# A nanobody against a putative quinol monooxygenase: notebook of changes

The target is a putative quinol monooxygenase from Microbacteriaceae, possibly one domain of a longer protein. The binder is a nanobody, which meets its target mainly through three loops, CDR1 to CDR3. Both chains are numbered sequentially as shown.

Target sequence: MSAFSCNALWVARDGEAERVRGFLTELIAASRSEPGNLSYQAFEDAERPGAFRIFEVYRDERAFQDHAASDHFQRLAQDGAVPLLEERERSFGELIEL

Starting nanobody: EVQLQESGGGLVQAGGSLRLSCAASGSLSNVYSMGWYRQAPGKQREVVAVITSGGSTSYVDSVKGRFTISRDNAKNTVYLQMNSLKPEDTAVYYCNVLLRRGLDFFEWGKGTLVTVSS

Folding the sequences together gives this model.
Amino acid sequence: MSAFSCNALWVARDGEAERVRGFLTELIAASRSEPGNLSYQAFEDAERPGAFRIFEVYRDERAFQDHAASDHFQRLAQDGAVPLLEERERSFGELIEL
Amino acid sequence: EVQLQESGGGLVQAGGSLRLSCAASGSLSNVYSMGWYRQAPGKQREVVAVITSGGSTSYVDSVKGRFTISRDNAKNTVYLQMNSLKPEDTAVYYCNVLLRRGLDFFEWGKGTLVTVSS
């Protein structure tokens, strides 16, 4: 079973970057507590203020689906940060292993 | 938008089998994977099985070896074959799709009830 990756881009609307960072900070902690999460990391793009890049790794796609359907994801992402975004993109894939 | 229609739920004795179906229509190019979730009374909805367009599958541990997800690409339909059913499998089963684009990750069906009696 190959690990499953999600790369995400969240671009905050003008004036909303600090609020988005706040929701993302809580989401990182909650996501890392999921049994199926292997890594959850994010940074604000130094060349694009207000753009947050998120790299997530899960045991498999089912574990990612658990994350995406979780109560904490609904509260912090879908009801929290996402309404404050002007752009949201994502890519999925199996992690390339050694 | 993706529209999902589930069928195949019902009442079954423990040890029995059911086959659920979910037909998808609409903006199918936006579908990354299709799956089955379930929600028992008073519990969070949990993923049961997922299948990608390339045929890769994954299952929650509690159903491995008993449930099989499959896909008929010509009919845009996924199936969940549920064997050796247990009372703890009782739930409303929802078909869903994971979307490639958009503000929401998912589109959901309306659900079909599966009741497993002892």
């Amino acid at each position: 079973m190959s690990a499953f990756s999600c790369n995400a881009l969240w671009v905050a609307r003008d004036g909303e970057a600090e609020r988005v960072r706040g929701f993302l900070t809580e989401l990182i902690a909650a996501s890392r507590s999921e049994p199926g999460n292997l890594s959850y990391q994010a940074f604000e793009d130094a060349e694009r203020p207000g753009a947050f890049r998120i790299f997530e790794v899960y045991r498999d796609e089912r574990a990612f689906q658990d994350h995406a359907a979780s109560d904490h994801f609904q509260r912090l992402a879908q009801d929290g940060a996402v309404p404050l975004l002007e752009e949201r993109e994502r890519s999925f894939g199996e992690l390339i292993e050694l | 938008e993706v529209q999902l229609q589930e069928s195949g739920g019902g009442l079954v004795q423990a040890g029995g089998s059911l086959r659920l179906s979910c037909a998808a229509s609409g903006s199918l190019s936006n579908v990354y994977s299709m799956g089955w979730y379930r929600q028992a009374p008073g519990k969070q909805r949990e993923v049961v099985a997922v299948i990608t367009s390339g045929g890769s599958t994954s299952y929650v541990d509690s159903v491995k070896g008993r449930f099989t997800i499959s896909r008929d690409n010509a009919k845009n339909t996924v199936y969940l074959q549920m064997n050796s059913l247990k009372p703890e499998d009782t739930a409303v089963y929802y078909c869903n799709v994971l979307l490639r684009r958009g503000l929401d990750f998912f589109e959901w069906g309306k659900g079909t009830l599966v009741t497993v009696s002892s």

The binding effects described here are predicted from modeled structures; none has been measured.

The modeled site on the target combines a greasy patch (F4, F64, F73, F92, with A68, A69 and V82) with polar and charged residues, notably E61, R62, Q65, Q78, R88 and R90. In the starting nanobody, Y32 of CDR1 packs on F4 and F92, while S33 hydrogen-bonds to E61 and Q65. V50 of CDR2 packs on E61. CDR3 supplies the largest share: L98, F105 and F106 cover greasy surface, and the backbones of several residues hydrogen-bond to the strand residues R88 and R90.

## 1. D104Q and F106W

Both changes are in CDR3. D104 hydrogen-bonds to Q78 through its side chain and to R90 through its backbone. F106 packs on Q65, A68 and A69.

What is modeled here is a double mutant, D104Q with F106W, and it appears to leave binding to the target about unchanged. The parent sequence stays as it was. Q104 now makes only slight contact with R90, and W106 packs on A68 alone. The backbones of R100 and G102 gain hydrogen bonds to the backbones of R90 and R88, and L103 reaches L85, but S33 loses E61 and Y37 loses Q65. Gains and losses may roughly cancel.

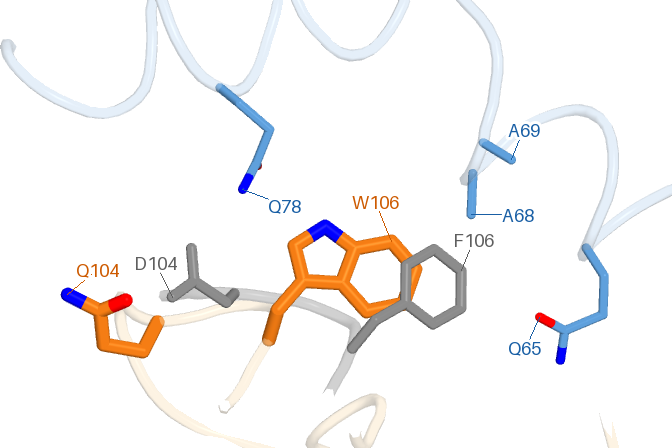
Close-up of D104Q and F106W near target residues Q65, A68, A69 and Q78, with the old side chains in gray, the new ones in orange and the target in blue. In every panel, a dashed line is a polar contact in that particular model; only those that persist from model to model count as bonds in the text.

## 2. T52S

T52 sits in CDR2 and only grazes E61. The change to serine removes one methyl group and keeps the hydroxyl.

The predicted affinity conferred by T52S exceeds that of the parent sequence, so S52 is carried forward. The new side chain also makes just a light contact with E61. The listed contacts do not explain the gain; the smaller side chain may simply fit more easily.

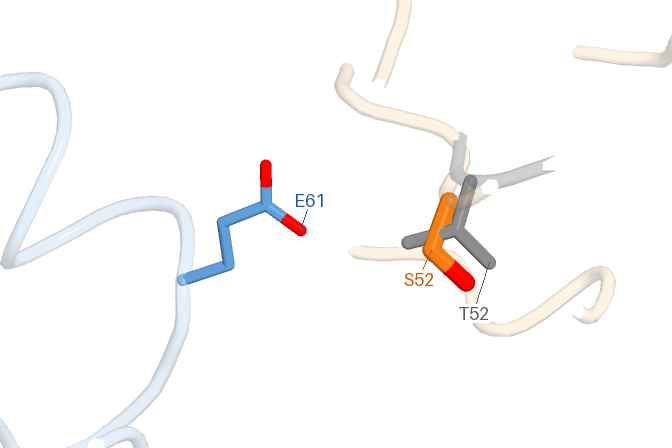
Close-up of T52S beside target residue E61.

## 3. S58W and L103I

S58, in CDR2, lightly touches D60 and R62. L103, in CDR3, packs on V82 and R88, and its backbone hydrogen-bonds to R88. This mutant exchanges a small polar residue for a large aromatic one, and leucine for its branched isomer.

Relative to the parent sequence, S58W with L103I is predicted to weaken the association with the target greatly. The parent is kept. The model finds no placement of this mutant that can be trusted, so there are no new contacts to read. Tryptophan's bulk at position 58 is a possible cause, but the pair does not separate the two effects.

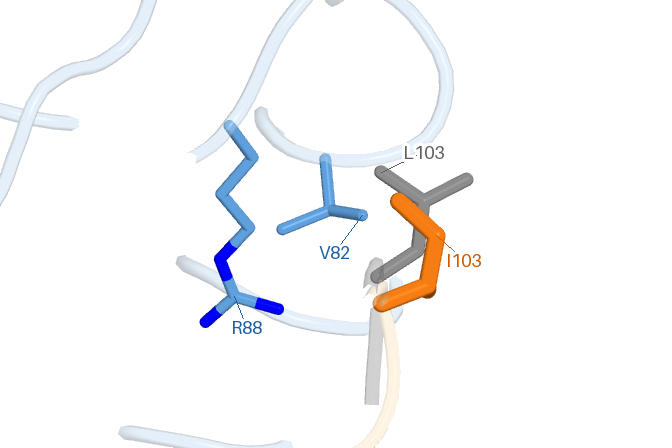
Close-up of L103I, from the S58W and L103I mutant, near target residues V82 and R88.

## 4. L98V and R100W

Both changes fall in CDR3. L98 packs on F64 and F92, while R100 hydrogen-bonds to R90 through its backbone.

Incorporating L98V and R100W is expected to reduce affinity by a large margin, and the parent sequence stands. No reliable pose emerges. Valine is shorter than leucine and may fill the space by F64 and F92 less well, yet R100W could equally be responsible.

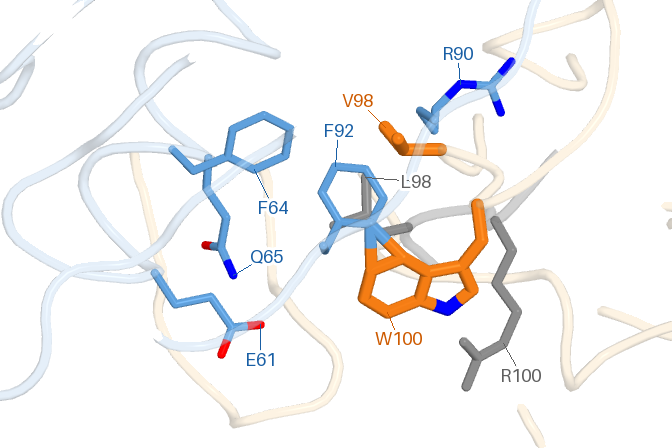
Close-up of L98V and R100W near target residues E61, F64, Q65, R90 and F92.

## 5. V50F

V50, in CDR2, packs on E61 and Q65. Phenylalanine keeps the greasy character but is much larger.

Following V50F, the complex with the target is predicted to be less stable, and V50 is retained. F50 packs on E61, R62 and Q65, and S52 gains a hydrogen bond to E61. These added contacts do not account for the loss; the ring's extra size may carry a cost that a contact list misses.

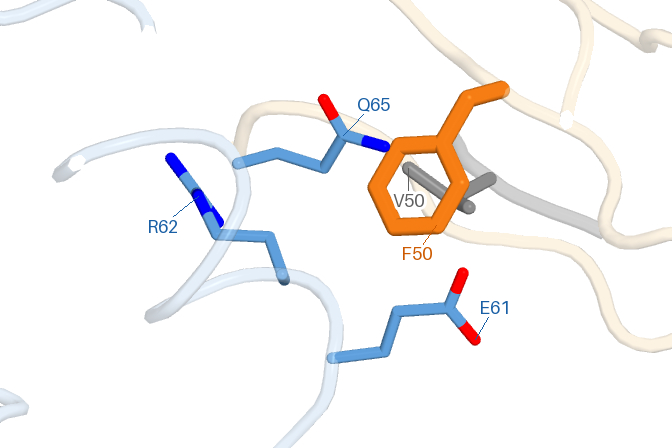
Close-up of V50F near target residues E61, R62 and Q65.

## 6. Y32I

Y32, in CDR1, packs on F4, E61 and F92. Isoleucine is greasy too, but has neither the aromatic ring nor the hydroxyl.

What is modeled in this case is Y32I, and it appears to impair binding to the target severely. Y32 stays. The mutant has no dependable predicted pose. Loss of the aromatic ring facing F4 and F92 is a likely reason.

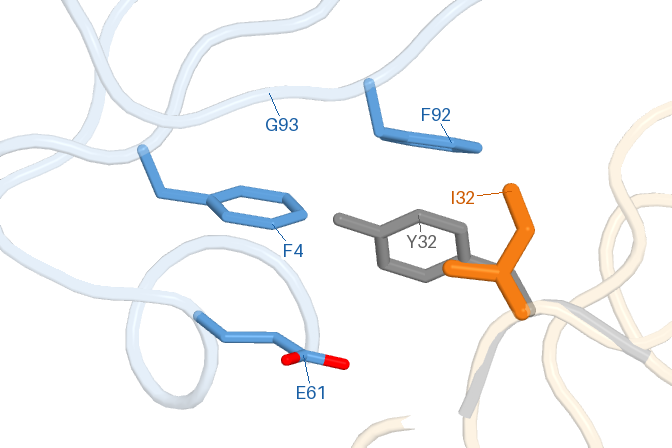
Close-up of Y32I near target residues F4, E61, F92 and G93.

## 7. L99Q

L99, in CDR3, hydrogen-bonds to R90 through its backbone. The change leaves the backbone in place but swaps a greasy side chain for a polar one.

The predicted affinity conferred by L99Q trails far behind that of the parent sequence, which is unchanged. The mutant's position on the target cannot be assigned with confidence. Since the listed bond does not involve the side chain, the contacts alone do not explain the drop; leucine's greasy side chain may help hold the loop in shape.

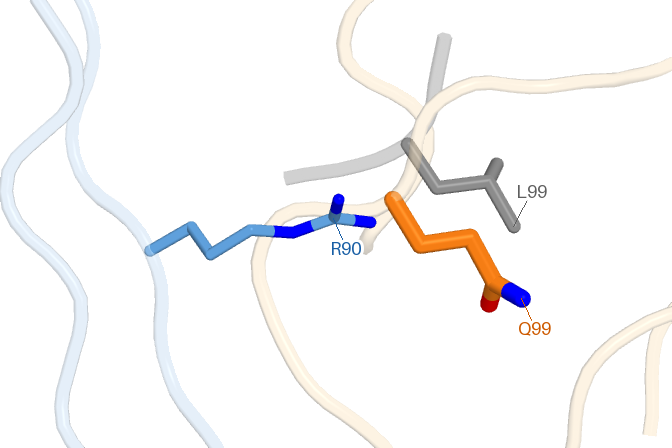
Close-up of L99Q beside target residue R90.

## 8. Y32L and L98A

This mutant alters two loops at once. Y32 packs on F4, E61 and F92; L98 packs on F64 and F92. Both replacements are greasy, but leucine is not aromatic and alanine is very small.

Relative to the parent sequence, Y32L with L98A is predicted to weaken the association with the target strongly. Neither change is kept. The modeled complex is too uncertain to yield contacts. Less greasy and aromatic surface against F92 is a plausible cause, though the shares of the two changes remain unknown.

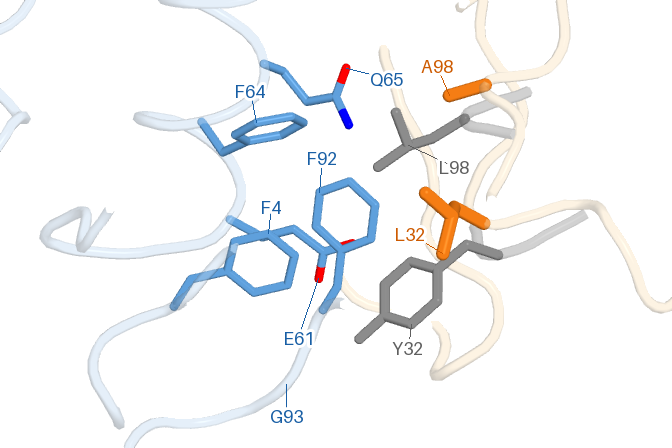
Close-up of Y32L and L98A near target residues F4, E61, F64, Q65, F92 and G93.

## 9. N96D

N96, in CDR3, lies close to Q65 with only a marginal contact. Aspartate is nearly the same size but carries a negative charge.

Incorporating N96D is expected to reduce affinity sharply, so N96 remains. The model offers no convincing pose. So slight a contact does not explain so large a loss; the added charge is the obvious suspect.

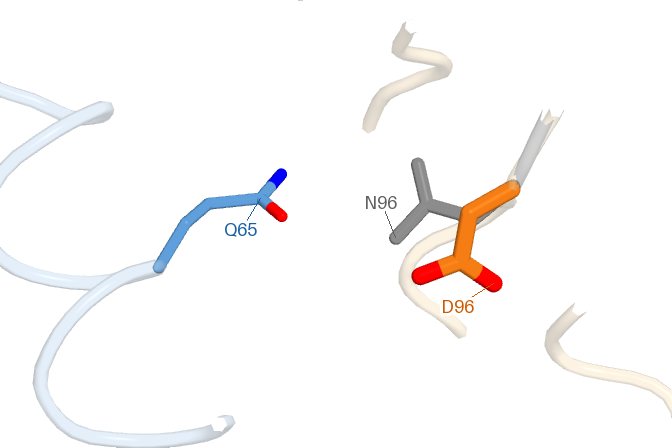
Close-up of N96D near target residue Q65, with the mutant laid onto the earlier design's pose.

## 10. G102R and F106I

Both residues belong to CDR3. G102 hydrogen-bonds to R90 through its backbone, and F106 packs on Q65, A68 and A69. The mutant puts a long, positively charged side chain at 102 and a non-aromatic one at 106.

Following G102R and F106I, the complex with the target is predicted to be far less stable. The parent sequence is unchanged. No binding arrangement is modeled with confidence. Arginine may bring unwelcome positive charge near R90, but the loss cannot be assigned to either change alone.

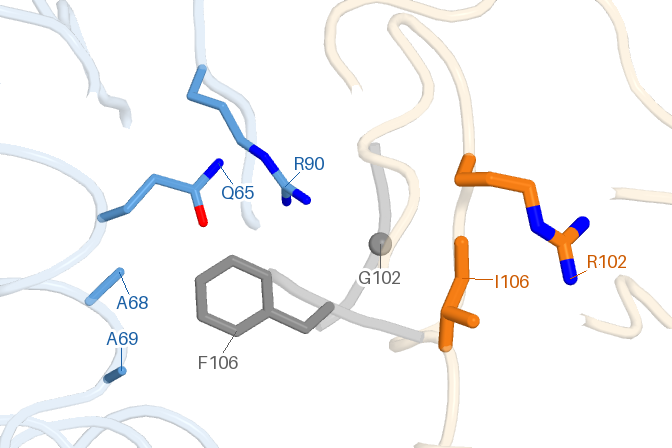
Close-up of G102R and F106I near target residues Q65, A68, A69 and R90, with the mutant laid onto the earlier design's pose.

## 11. S58N

This mutant returns to S58 in CDR2, with its light contacts to D60 and R62. Asparagine is polar like serine, but larger.

What is modeled here is S58N alone, and it appears to impair binding to the target. S58 is kept. N58 packs on R62, while F106 loses its packing on A69. The larger side chain may gain its local contact at the expense of fit elsewhere.

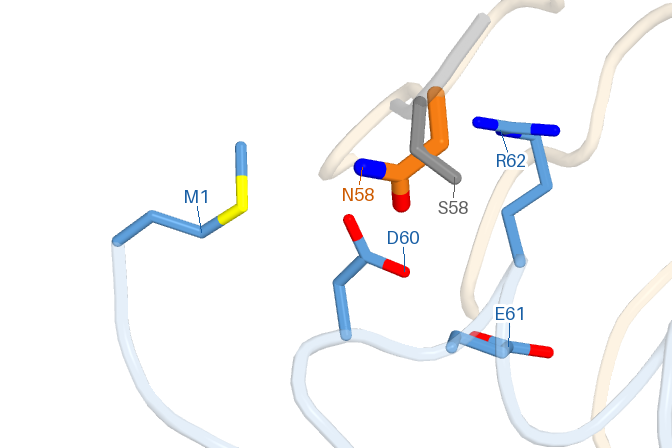
Close-up of S58N near target residues M1, D60, E61 and R62.

## 12. L103V

L103 packs on V82 and R88, with a backbone hydrogen bond to R88. Valine is greasy but shorter.

The predicted affinity conferred by L103V exceeds that of the parent sequence, and V103 joins S52 in the new parent. The backbone of V103 hydrogen-bonds to both Q78 and R88, and N96 gains a hydrogen bond to Q65, though the side-chain packing is no longer seen. The added hydrogen bonds may outweigh that packing.

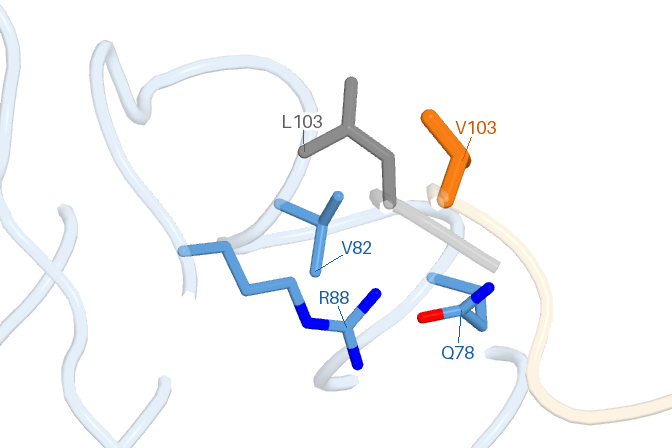
Close-up of L103V near target residues Q78, V82 and R88.

## 13. R101S and F105M

Both changes are in CDR3. R101 hydrogen-bonds to R90 through its backbone. F105 packs on F64, A68, F73 and R90.

Relative to the parent sequence, R101S with F105M is predicted to strengthen the association with the target. Both changes are carried forward. S101 keeps its backbone bond to R90, and M105 still packs on F64, F73 and R90, though A68 is lost, as is the bond between N96 and Q65. Removing a positive charge near R90 may help, but the pair does not show which change matters.

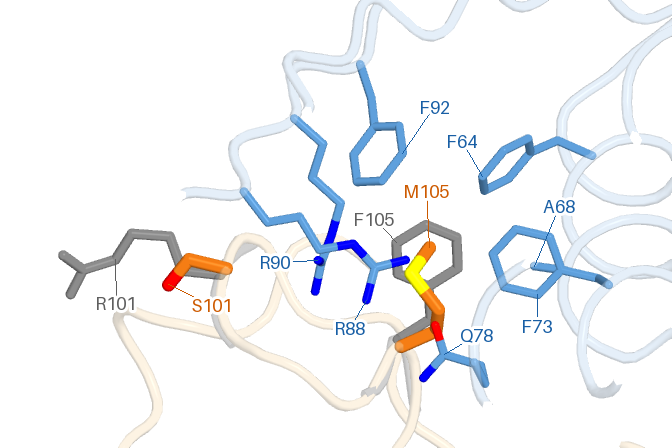
Close-up of R101S and F105M near target residues F64, A68, F73, Q78, R88, R90 and F92.

## 14. Y32R

Y32 again packs on F4, E61 and F92. Arginine is long and positively charged, so it could pair with the acidic E61.

Incorporating Y32R is expected to reduce affinity by a wide margin, and Y32 stays. R32 does form a salt bridge with E61 and packs on F4 and F92, while S56 loses its hydrogen bond to E94. The new charge pairing apparently does not make up for the missing aromatic ring.

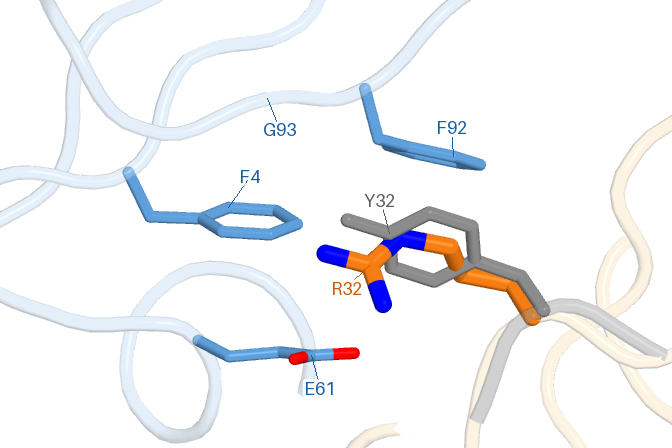
Close-up of Y32R near target residues F4, E61, F92 and G93.

## 15. L99G

L99 holds R90 through a backbone hydrogen bond. Glycine removes the side chain altogether.

Following L99G, the complex with the target is predicted to be much less stable, so L99 remains. No pose is clear enough to interpret. As with L99Q, the greasy side chain is gone, which may leave the loop poorly held.

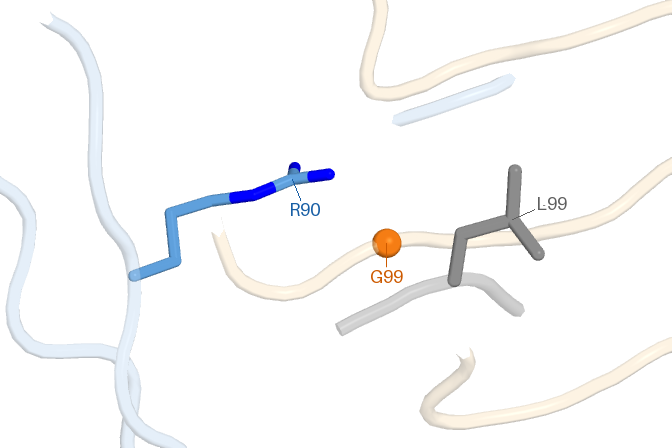
Close-up of L99G beside target residue R90.

## 16. M105D

M105 packs on F64, F73 and R90. Aspartate is shorter and negatively charged, with R88 and R90 nearby.

What is modeled in this case is M105D, and it appears to impair binding to the target severely. M105 is retained. D105 forms salt bridges with R88 and R90, hydrogen-bonds to Q78 and packs on F73 and R90, and Y37 packs on Q65. However, packing on F64 disappears, as do the backbone hydrogen bonds from S101, G102 and D104 to R90. Losing those bonds probably costs more than the new charge pairs return.

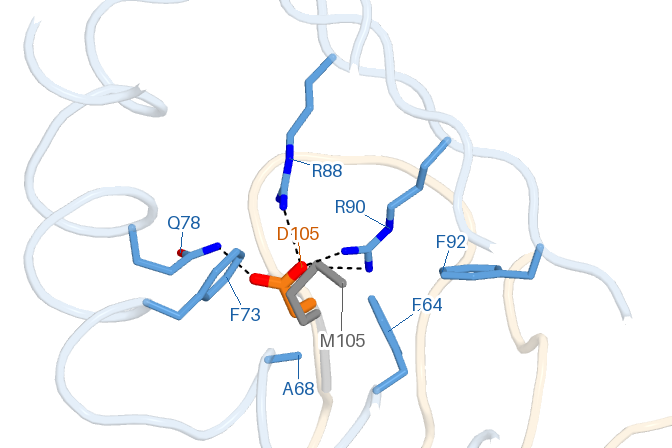
Close-up of M105D near target residues F64, A68, F73, Q78, R88, R90 and F92.

## The best design

The best design is the parent sequence left after M105D, carrying T52S, R101S, L103V and F105M. It is predicted to bind far better than the starting nanobody.

Final nanobody: EVQLQESGGGLVQAGGSLRLSCAASGSLSNVYSMGWYRQAPGKQREVVAVISSGGSTSYVDSVKGRFTISRDNAKNTVYLQMNSLKPEDTAVYYCNVLLRSGVDMFEWGKGTLVTVSS

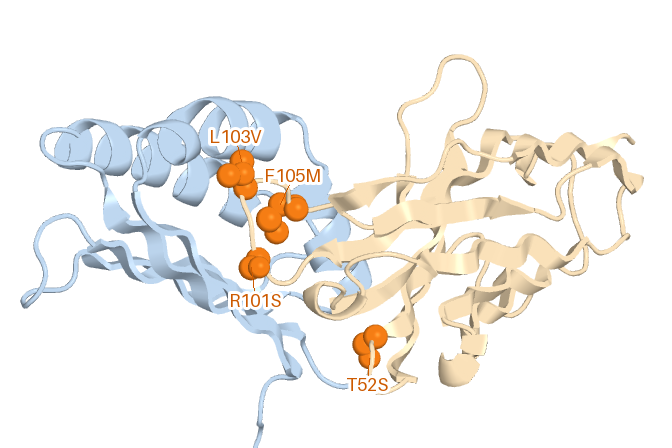
The whole final complex, with the target in pale blue, the binder in pale orange and the side chains that differ from the start shown as orange spheres.

## What this target wants from a binder

The predictions favor an aromatic tyrosine at position 32, against F4 and F92 of the target. Isoleucine and arginine each fare far worse there, even though arginine pairs with E61. They also favor a greasy side chain at 99, where glutamine and glycine both fail badly in the model. Leucine at 98 looks valuable against F64 and F92, but its replacements were tried only alongside other changes.

At 105, a greasy side chain suits F64 and F73; aspartate is strongly disfavored despite its salt bridges to R88 and R90. Methionine is a good choice there, although its gain came together with R101S. Valine is favored at 103, where the backbone bonds to Q78 and R88. An aromatic residue at 106 seems sensible, with the doubt that both tests there were paired.

In CDR2, small side chains do best: serine at 52 and 58, valine at 50. Avoid a negative charge at 96, and be wary of bulk at 58 or arginine at 102. Above all, the predictions favor keeping the CDR3 backbone bonded to R88 and R90: a new salt bridge is a poor trade if it disturbs that arrangement.